An antibody Fv against a glutathione S-transferase domain-containing protein

The surface covered on this glutathione S-transferase domain-containing protein had three parts: an arginine-bearing loop beside two glutamates, a helix presenting aliphatic side chains, and a loop containing methionine, proline and histidine. All structures and outcomes described here came from prediction rather than measurement.

Target: MPKLPHIVHITERSLWEAAREAGTYEVSTRGRTLQEEGFIHFSTREQLPRIAALLYGDYEGPDELVVLVVDPALLGVPVRYDAMPPHGEEFPHVYGPVRVDAVVDVEPWG

Starting Fv: VH: QVQLVQSGAEVKKPGASVKVSCKASGYTFTSFLIHWVRQAPGQGLEWMGYIDPKTGRTKYNEKFKGKATMTSDTSASTAYMELSSLRSDDTAVYYCARSSLLLLPLDYWGQGTTVTVSS VL: DIVMTQSPSTLSASVGDRVTITCKASQSIENLLAWYQQKPGKAPKLLISDASNLLSGVPSRFSGSGSGTEFTLTISSLQPDDFATYFCQQALRLPITFGQGTKLEIK

Predicted starting complex, target first:
Amino acid sequence: MPKLPHIVHITERSLWEAAREAGTYEVSTRGRTLQEEGFIHFSTREQLPRIAALLYGDYEGPDELVVLVVDPALLGVPVRYDAMPPHGEEFPHVYGPVRVDAVVDVEPWG
Amino acid sequence: QVQLVQSGAEVKKPGASVKVSCKASGYTFTSFLIHWVRQAPGQGLEWMGYIDPKTGRTKYNEKFKGKATMTSDTSASTAYMELSSLRSDDTAVYYCARSSLLLLPLDYWGQGTTVTVSS
Amino acid sequence: DIVMTQSPSTLSASVGDRVTITCKASQSIENLLAWYQQKPGKAPKLLISDASNLLSGVPSRFSGSGSGTEFTLTISSLQPDDFATYFCQQALRLPITFGQGTKLEIK
Repeated sequence: MPKLPHIVHITERSLWEAAREAGTYEVSTRGRTLQEEGFIHFSTREQLPRIAALLYGDYEGPDELVVLVVDPALLGVPVRYDAMPPHGEEFPHVYGPVRVDAVVDVEPWG
Repeated sequence: QVQLVQSGAEVKKPGASVKVSCKASGYTFTSFLIHWVRQAPGQGLEWMGYIDPKTGRTKYNEKFKGKATMTSDTSASTAYMELSSLRSDDTAVYYCARSSLLLLPLDYWGQGTTVTVSS
Repeated sequence: DIVMTQSPSTLSASVGDRVTITCKASQSIENLLAWYQQKPGKAPKLLISDASNLLSGVPSRFSGSGSGTEFTLTISSLQPDDFATYFCQQALRLPITFGQGTKLEIK
């Protein structure tokens, strides 16, 4: 397989900090957990600005937003690019917990 | 085929309440948000809020907090919106519509439920 | 709240005409704009998302453009089925807001 590009996930800093203590990150989108959704929704870097605007355009919470940068090779769980309505745009979905060791960088969003 | 089918028209007196249903089919109900949008006679569209059927979490337009209550029943693939303390200016067509969690266009709409409030 | 302002409010046109409807946002919404068509007594129908992405099954005579604060919906050759009211909608911030609508009437 060719080397997979890094995939990204925008989240609240407090959710990331909790994951660092627990050893895994298991929060998907709009407050859904991995167990509720069945996967964790990720983006490519090119997709991220639009997704961040859609998910956090009205965000006024106390936490800053951060971007988790993940190396798929370090995940140990399946990553699939699944088509999403209405246009069939494909997004990387992570089918299992994201080990904190697979997070190779944490970037501020903003 | 994705379809949202709403309950029928309602005529109510001021002070009453009404509960509108929106039954979904043709897709995984818990994978999409259900929004409610109203359209008063001869007027434009006004977003009221959404429910996430998977979690039961809601987000309301501040204008409708206390007026509207959104719920869902995942076993019936049905979303509900209850309007309380009805007034004549609550007369409108009420639509349900779905969106994805990530892409916020409202891609499928119910046929609308006319609620008429008159004494 | 982000205010969406459409122009014109009413547009009279003939079959075969090229028409353009404009939508302005009170602040930048990037490309997070959708267009809907609504016929009398019917629910709105999504035509375009992300300012320019035409939905499957929507005729190719419909197109959208713009980013930031100014957006247009264009119908290149008006057909009888296109006489309807058109709404734009921003999706950047809650509450979701719609333009007031543009009624496209037969001349």

Binder residues are marked HC (heavy chain) or LC (light chain) and numbered sequentially along each chain; unmarked residues belong to the target. Initially, HC Asp52 formed a salt bridge with Arg32, HC Leu102 lay against Ile51 and Leu55 of the helix, and HC Phe32 rested on Pro85.

Trial 1 made HC Leu103Asn in CDR-H3, where the leucine only grazed Leu54. According to the model, the mutation likely enhanced binding greatly, and the variant became the current lead. The pose shifted, leaving the asparagine in light contact with Met84, His87, Gly88, Glu89 and Phe91, while HC Lys54 gained a salt bridge with Glu36. A small amide may have suited this partly polar loop, though the gain could also have come from the wider rearrangement.

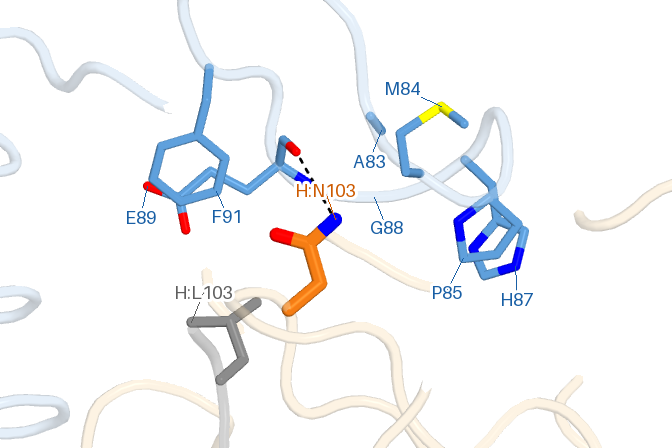
HC Leu103Asn is shown with the old side chain gray, the new one orange, and target residues including Met84, His87 and Glu89 blue. Dashes in these pictures mark polar contacts in a single prediction; the text goes by what most predictions agree on, which may be fewer bonds.

Trial 2 made HC Tyr50Trp in CDR-H2, replacing a hydrogen-bonding partner of Arg30. The prediction was a probable impairment, and the current lead stood. Tryptophan merely brushed Leu54, and the HC Leu101 backbone also lost its hydrogen bond to Arg30. The bulkier ring may have disturbed the arrangement around that arginine.

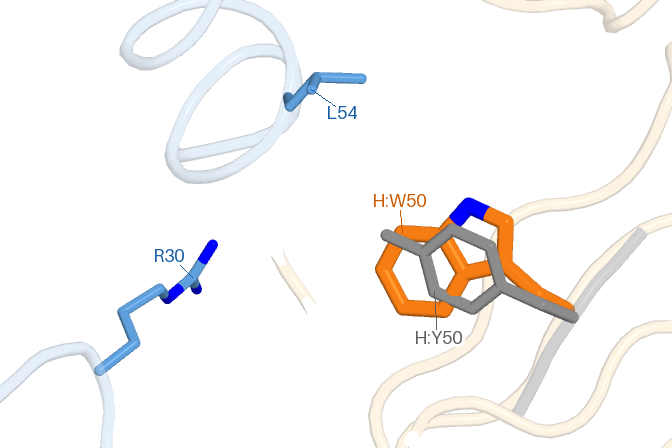
HC Tyr50Trp is shown with Arg30 and Leu54.

Trial 3 combined HC Leu102Ile + LC Leu92Lys. The first leucine nestled among His41, Ile51, Leu55 and Phe91, and the second lay against Arg50. Relative to the current lead, the pair made the predicted interaction far weaker and was dropped. No reliable pose emerged. Repulsion between lysine and Arg50, or a poorly fitting isoleucine, could have contributed.

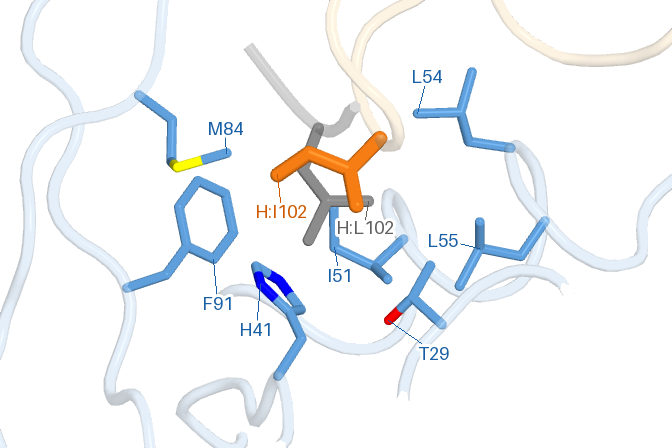
HC Leu102Ile is shown with His41, Ile51, Leu55 and Phe91.

Trial 4 paired HC Ser100Gly + LC Leu94Tyr. The serine had skimmed Met84 and Pro85, and the leucine had rested on Leu54. By the model's account, the pair likely enhanced binding, and both mutations entered the current lead. The new residues kept the same partners, while HC Phe32 gained contact with Met84 and HC Tyr50 lost its bond to Arg30. Glycine may have let the neighbouring loops settle closer, but neither mutation was tested alone.

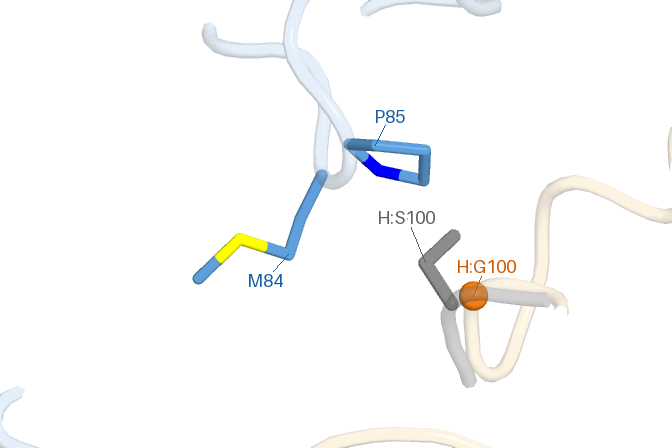
HC Ser100Gly is shown beside Met84 and Pro85.

Trial 5 introduced HC Asp52Asn + LC Arg93Tyr. The aspartate formed the salt bridge with Arg32, whereas the binder's arginine scarcely reached Leu54. The computed outcome was a probable severe impairment, and the pair was discarded. The model could not place the variant with confidence. Neutralising the partner of Arg32 was a plausible cause, although the tyrosine could not be excluded.

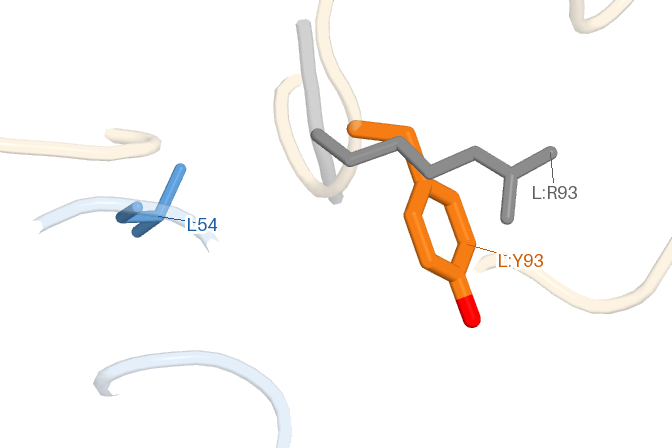
LC Arg93Tyr is shown near Leu54, with the variant overlaid on the earlier design's pose.

Trial 6 made HC Phe32Val + HC Asp52Thr, altering the ring that covered Met84 and Pro85 and the carboxylate paired with Arg32. Modelled binding was far weaker than for the current lead, which was retained. Valine found no stable contact, threonine hardly met Arg32, and the bridge from HC Lys54 to Glu36 disappeared. Loss of the negative charge again fitted the result, but so did loss of the aromatic surface.

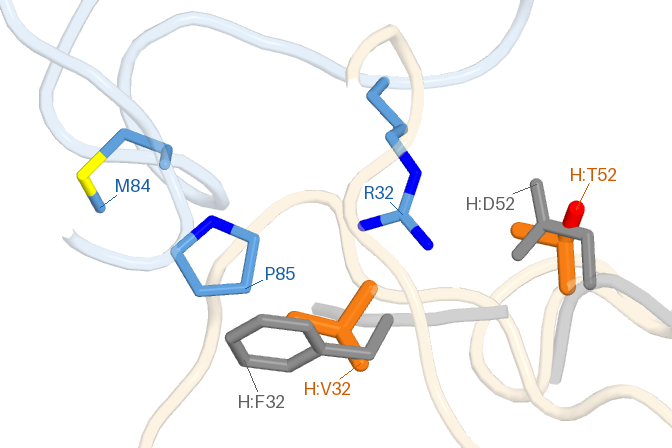
HC Phe32Val + HC Asp52Thr is shown with Arg32, Met84 and Pro85.

Trial 7 tested HC Leu102Ile alone, at the leucine contacting Ile51, Leu55 and Phe91. The model indicated that it likely diminished binding, so leucine stayed. Isoleucine kept those partners and added Leu54, but HC Phe32 came away from Met84 and Pro85. Branching nearer the backbone may have changed how CDR-H3 sat, at the expense of packing elsewhere.

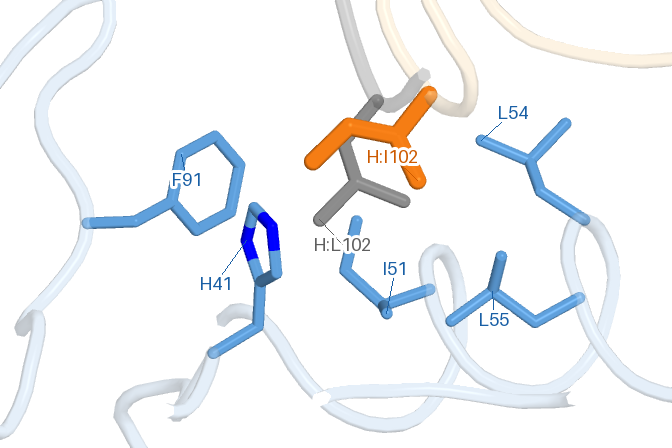
HC Leu102Ile is shown among His41, Ile51, Leu54, Leu55 and Phe91.

Trial 8 combined HC Asn103Tyr + LC Leu55Asn. In the current lead, the asparagine hydrogen-bonded to the Glu89 backbone and the leucine leaned on His87. A probable impairment was predicted, and neither mutation was kept. Tyrosine lay against Pro85, Gly88 and Glu89 without that hydrogen bond, and LC Asn55 made no lasting contact. The added packing apparently did not repay what was lost at one or both sites.

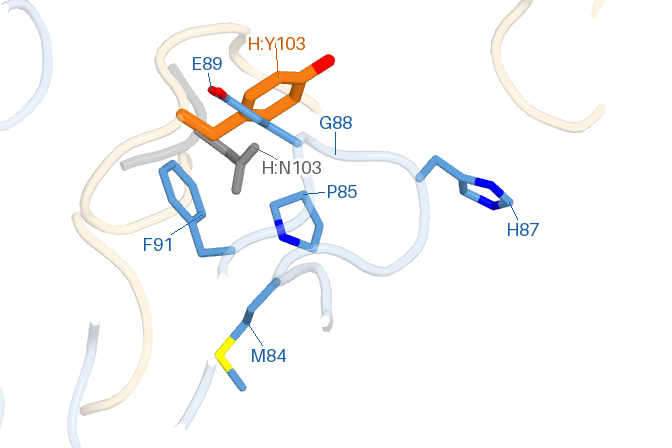
HC Asn103Tyr is shown with the loop containing Pro85, Gly88 and Glu89.

Trial 9 made HC Leu102Met + HC Asp107Leu. The leucine occupied the Ile51, Leu55 and Phe91 patch, and the aspartate lay against His87 and hydrogen-bonded to it. Compared with the current lead, the pair weakened the predicted interaction and was set aside. Methionine retained the patch and reached His41, while HC Leu107 met Pro86 instead of His87. Losing the polar bond, or introducing a more flexible side chain into the patch, could have been responsible.

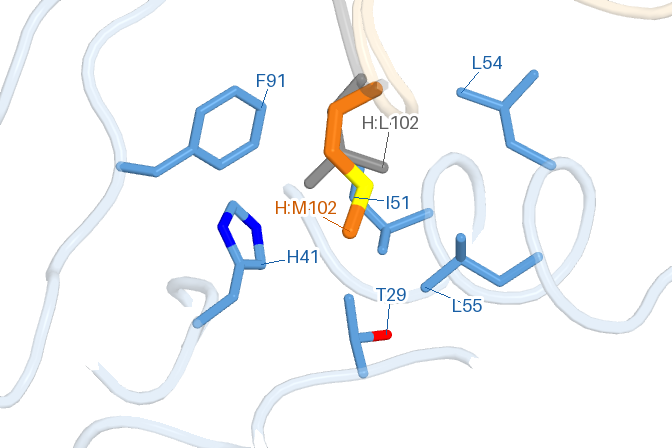
HC Leu102Met is shown with His41, Ile51, Leu55 and Phe91.

Trial 10 made LC Tyr94Val in CDR-L3, where the ring rested on Leu54. From what the model said, this likely had no appreciable effect on binding, and tyrosine remained. Valine only grazed Leu54 and HC Leu104 lost its contact there, while LC Ser49 gained a hydrogen bond to His87. An aromatic ring therefore seemed dispensable at this position.

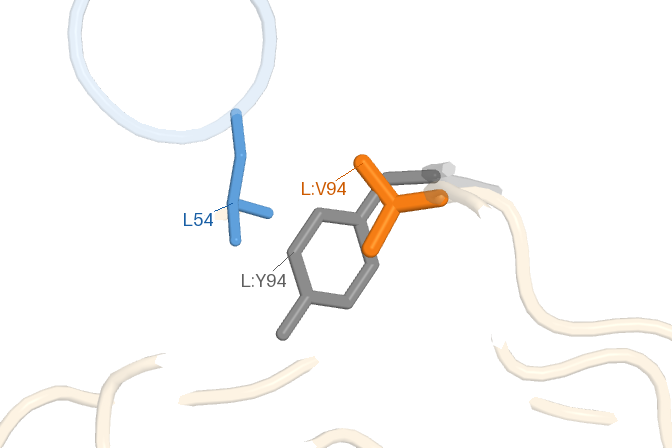
LC Tyr94Val is shown beside Leu54.

Trial 11 paired HC Thr55Asp + LC Ser49Tyr. The threonine sat against Gly31, and the framework serine hydrogen-bonded to the His87 backbone. The forecast was a probable impairment, leaving the current lead unchanged. Aspartate scarcely touched Gly31, tyrosine packed against His87 and Gly88, and LC Asp50 lost its bond to the Glu89 backbone. The ring may have obstructed close hydrogen bonding to this loop, though the aspartate's share was unresolved.

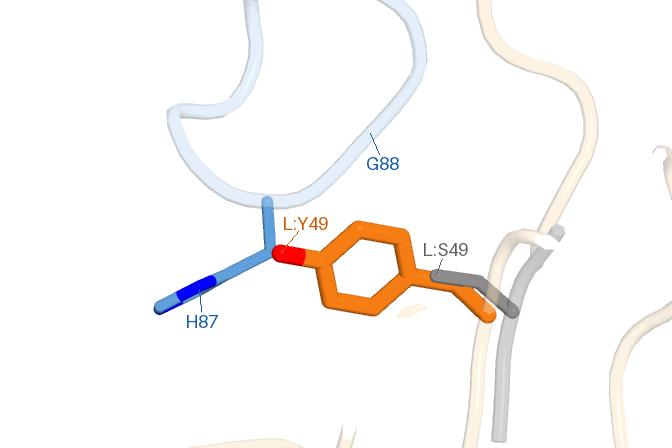
LC Ser49Tyr is shown with His87 and Gly88.

Trial 12 made HC Arg57Tyr, replacing an arginine that lay against the similarly charged Arg30. Relative to the current lead, the computed interaction was weaker, and arginine was kept. Tyrosine packed against Asp58 and hydrogen-bonded to it, and HC Lys59 gained a salt bridge there, while LC Asp50 lost its bond to Glu89. These mostly favorable-looking changes did not explain the result.

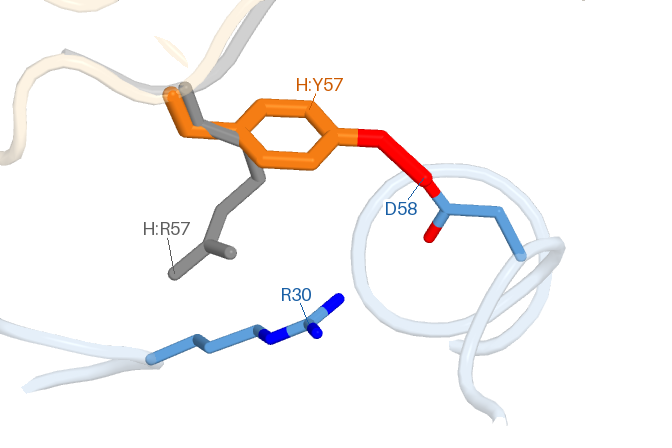
HC Arg57Tyr is shown with Arg30 and Asp58.

Trial 13 introduced HC Leu102Lys + HC Asp107Tyr, at the leucine in the hydrophobic patch and the aspartate bonded to His87. The model suggested that the pair likely diminished binding greatly, and it was not carried forward. No dependable pose was found. Burying a charge against Ile51, Leu55 and Phe91 would be expected to cost much, and removing the aspartate may have added to the penalty.

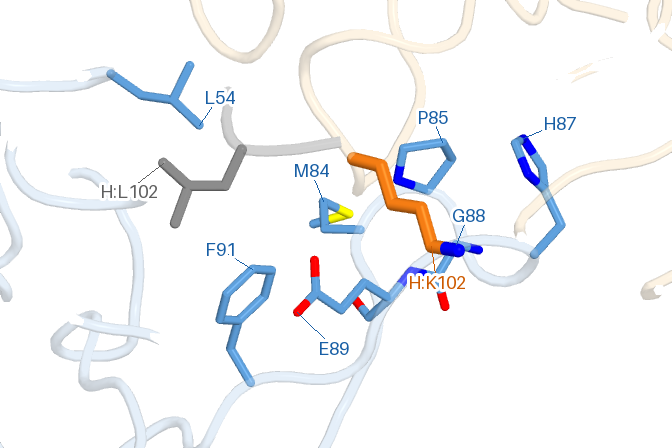
HC Leu102Lys is shown with Leu54, Met84, His87 and Phe91, with the variant overlaid on the earlier design's pose.

Trial 14 combined HC Gly100Ser + HC Asn103Gln. The glycine lightly touched Met84 and Pro85, and the asparagine bonded to the Glu89 backbone. The modelled result was a probable impairment, so the current lead held. Glutamine preserved that bond, and serine packed against Met84 and bonded to the Pro85 backbone, but HC Phe32 lost Met84. The larger side chains, singly or together, may have crowded this loop.

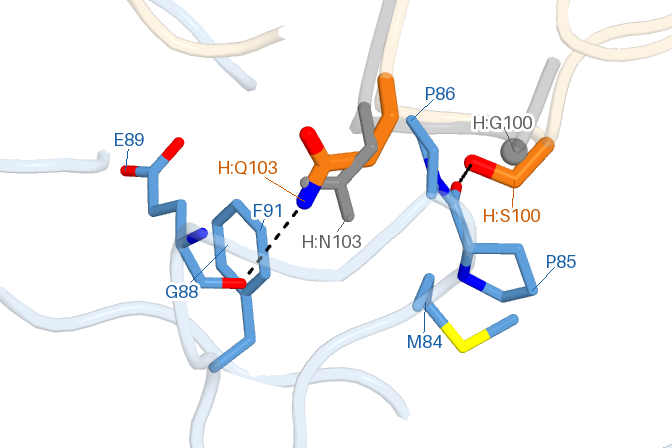
HC Gly100Ser + HC Asn103Gln is shown with the loop containing Met84, Pro85 and Glu89.

Trial 15 made HC Arg98Gly at the base of CDR-H3, where the arginine just reached Pro85. Predicted binding was weaker than for the current lead, and the mutation was dropped. Glycine made no persistent contact with the target. So small a change in contacts did not account for the outcome; the arginine may instead have supported the shape of CDR-H3.

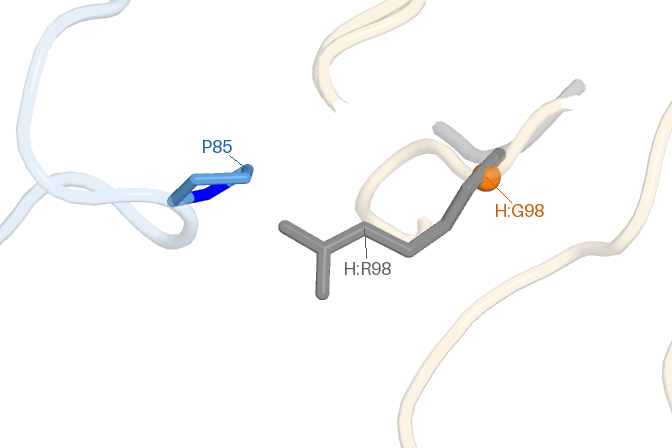
HC Arg98Gly is shown near Pro85.

The best design overall was that of trial 4, carrying HC Ser100Gly + HC Leu103Asn + LC Leu94Tyr. It was predicted to bind far better than the starting Fv, with a confidently modelled interface.

Final Fv: VH: QVQLVQSGAEVKKPGASVKVSCKASGYTFTSFLIHWVRQAPGQGLEWMGYIDPKTGRTKYNEKFKGKATMTSDTSASTAYMELSSLRSDDTAVYYCARSGLLNLPLDYWGQGTTVTVSS VL: DIVMTQSPSTLSASVGDRVTITCKASQSIENLLAWYQQKPGKAPKLLISDASNLLSGVPSRFSGSGSGTEFTLTISSLQPDDFATYFCQQALRYPITFGQGTKLEIK

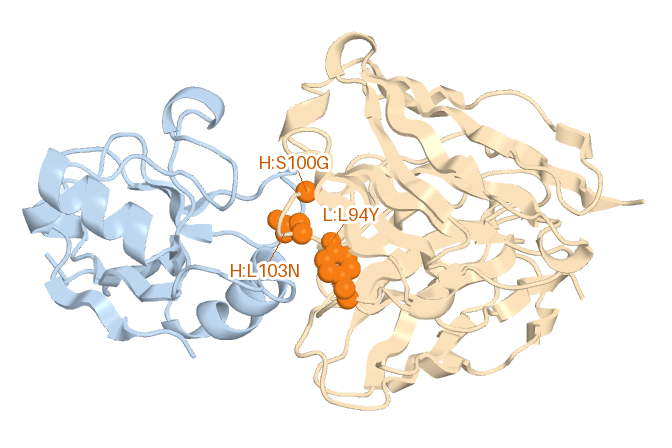
The final complex is shown with the target pale blue, the binder pale orange, and side chains that differ from the start as orange spheres.

Taken together, the predictions favored a binder that held all three parts of the surface. On the Ile51, Leu55 and Phe91 patch they preferred HC Leu102, even over its isomer isoleucine. Around the arginine-bearing loop they favored complementary charges, with HC Asp52 facing Arg32 and HC Lys54 facing Glu36. Along the loop from Met84 to Glu89 they favored compact hydrogen-bonding residues, most clearly HC Asn103, accompanied by HC Asp107, LC Ser49 and LC Asp50, with HC Gly100 leaving room and HC Phe32 and LC Leu55 supplying nonpolar contact. Several of these preferences rested only on paired mutations or modelled contacts. LC position 94 accepted either tyrosine or valine. The predictions argued against placing charge in the hydrophobic patch, neutralising the partner of Arg32, trading hydrogen bonds for bulky rings, or assuming that HC Arg57 and HC Arg98 were expendable because their contacts looked unfavorable or slight.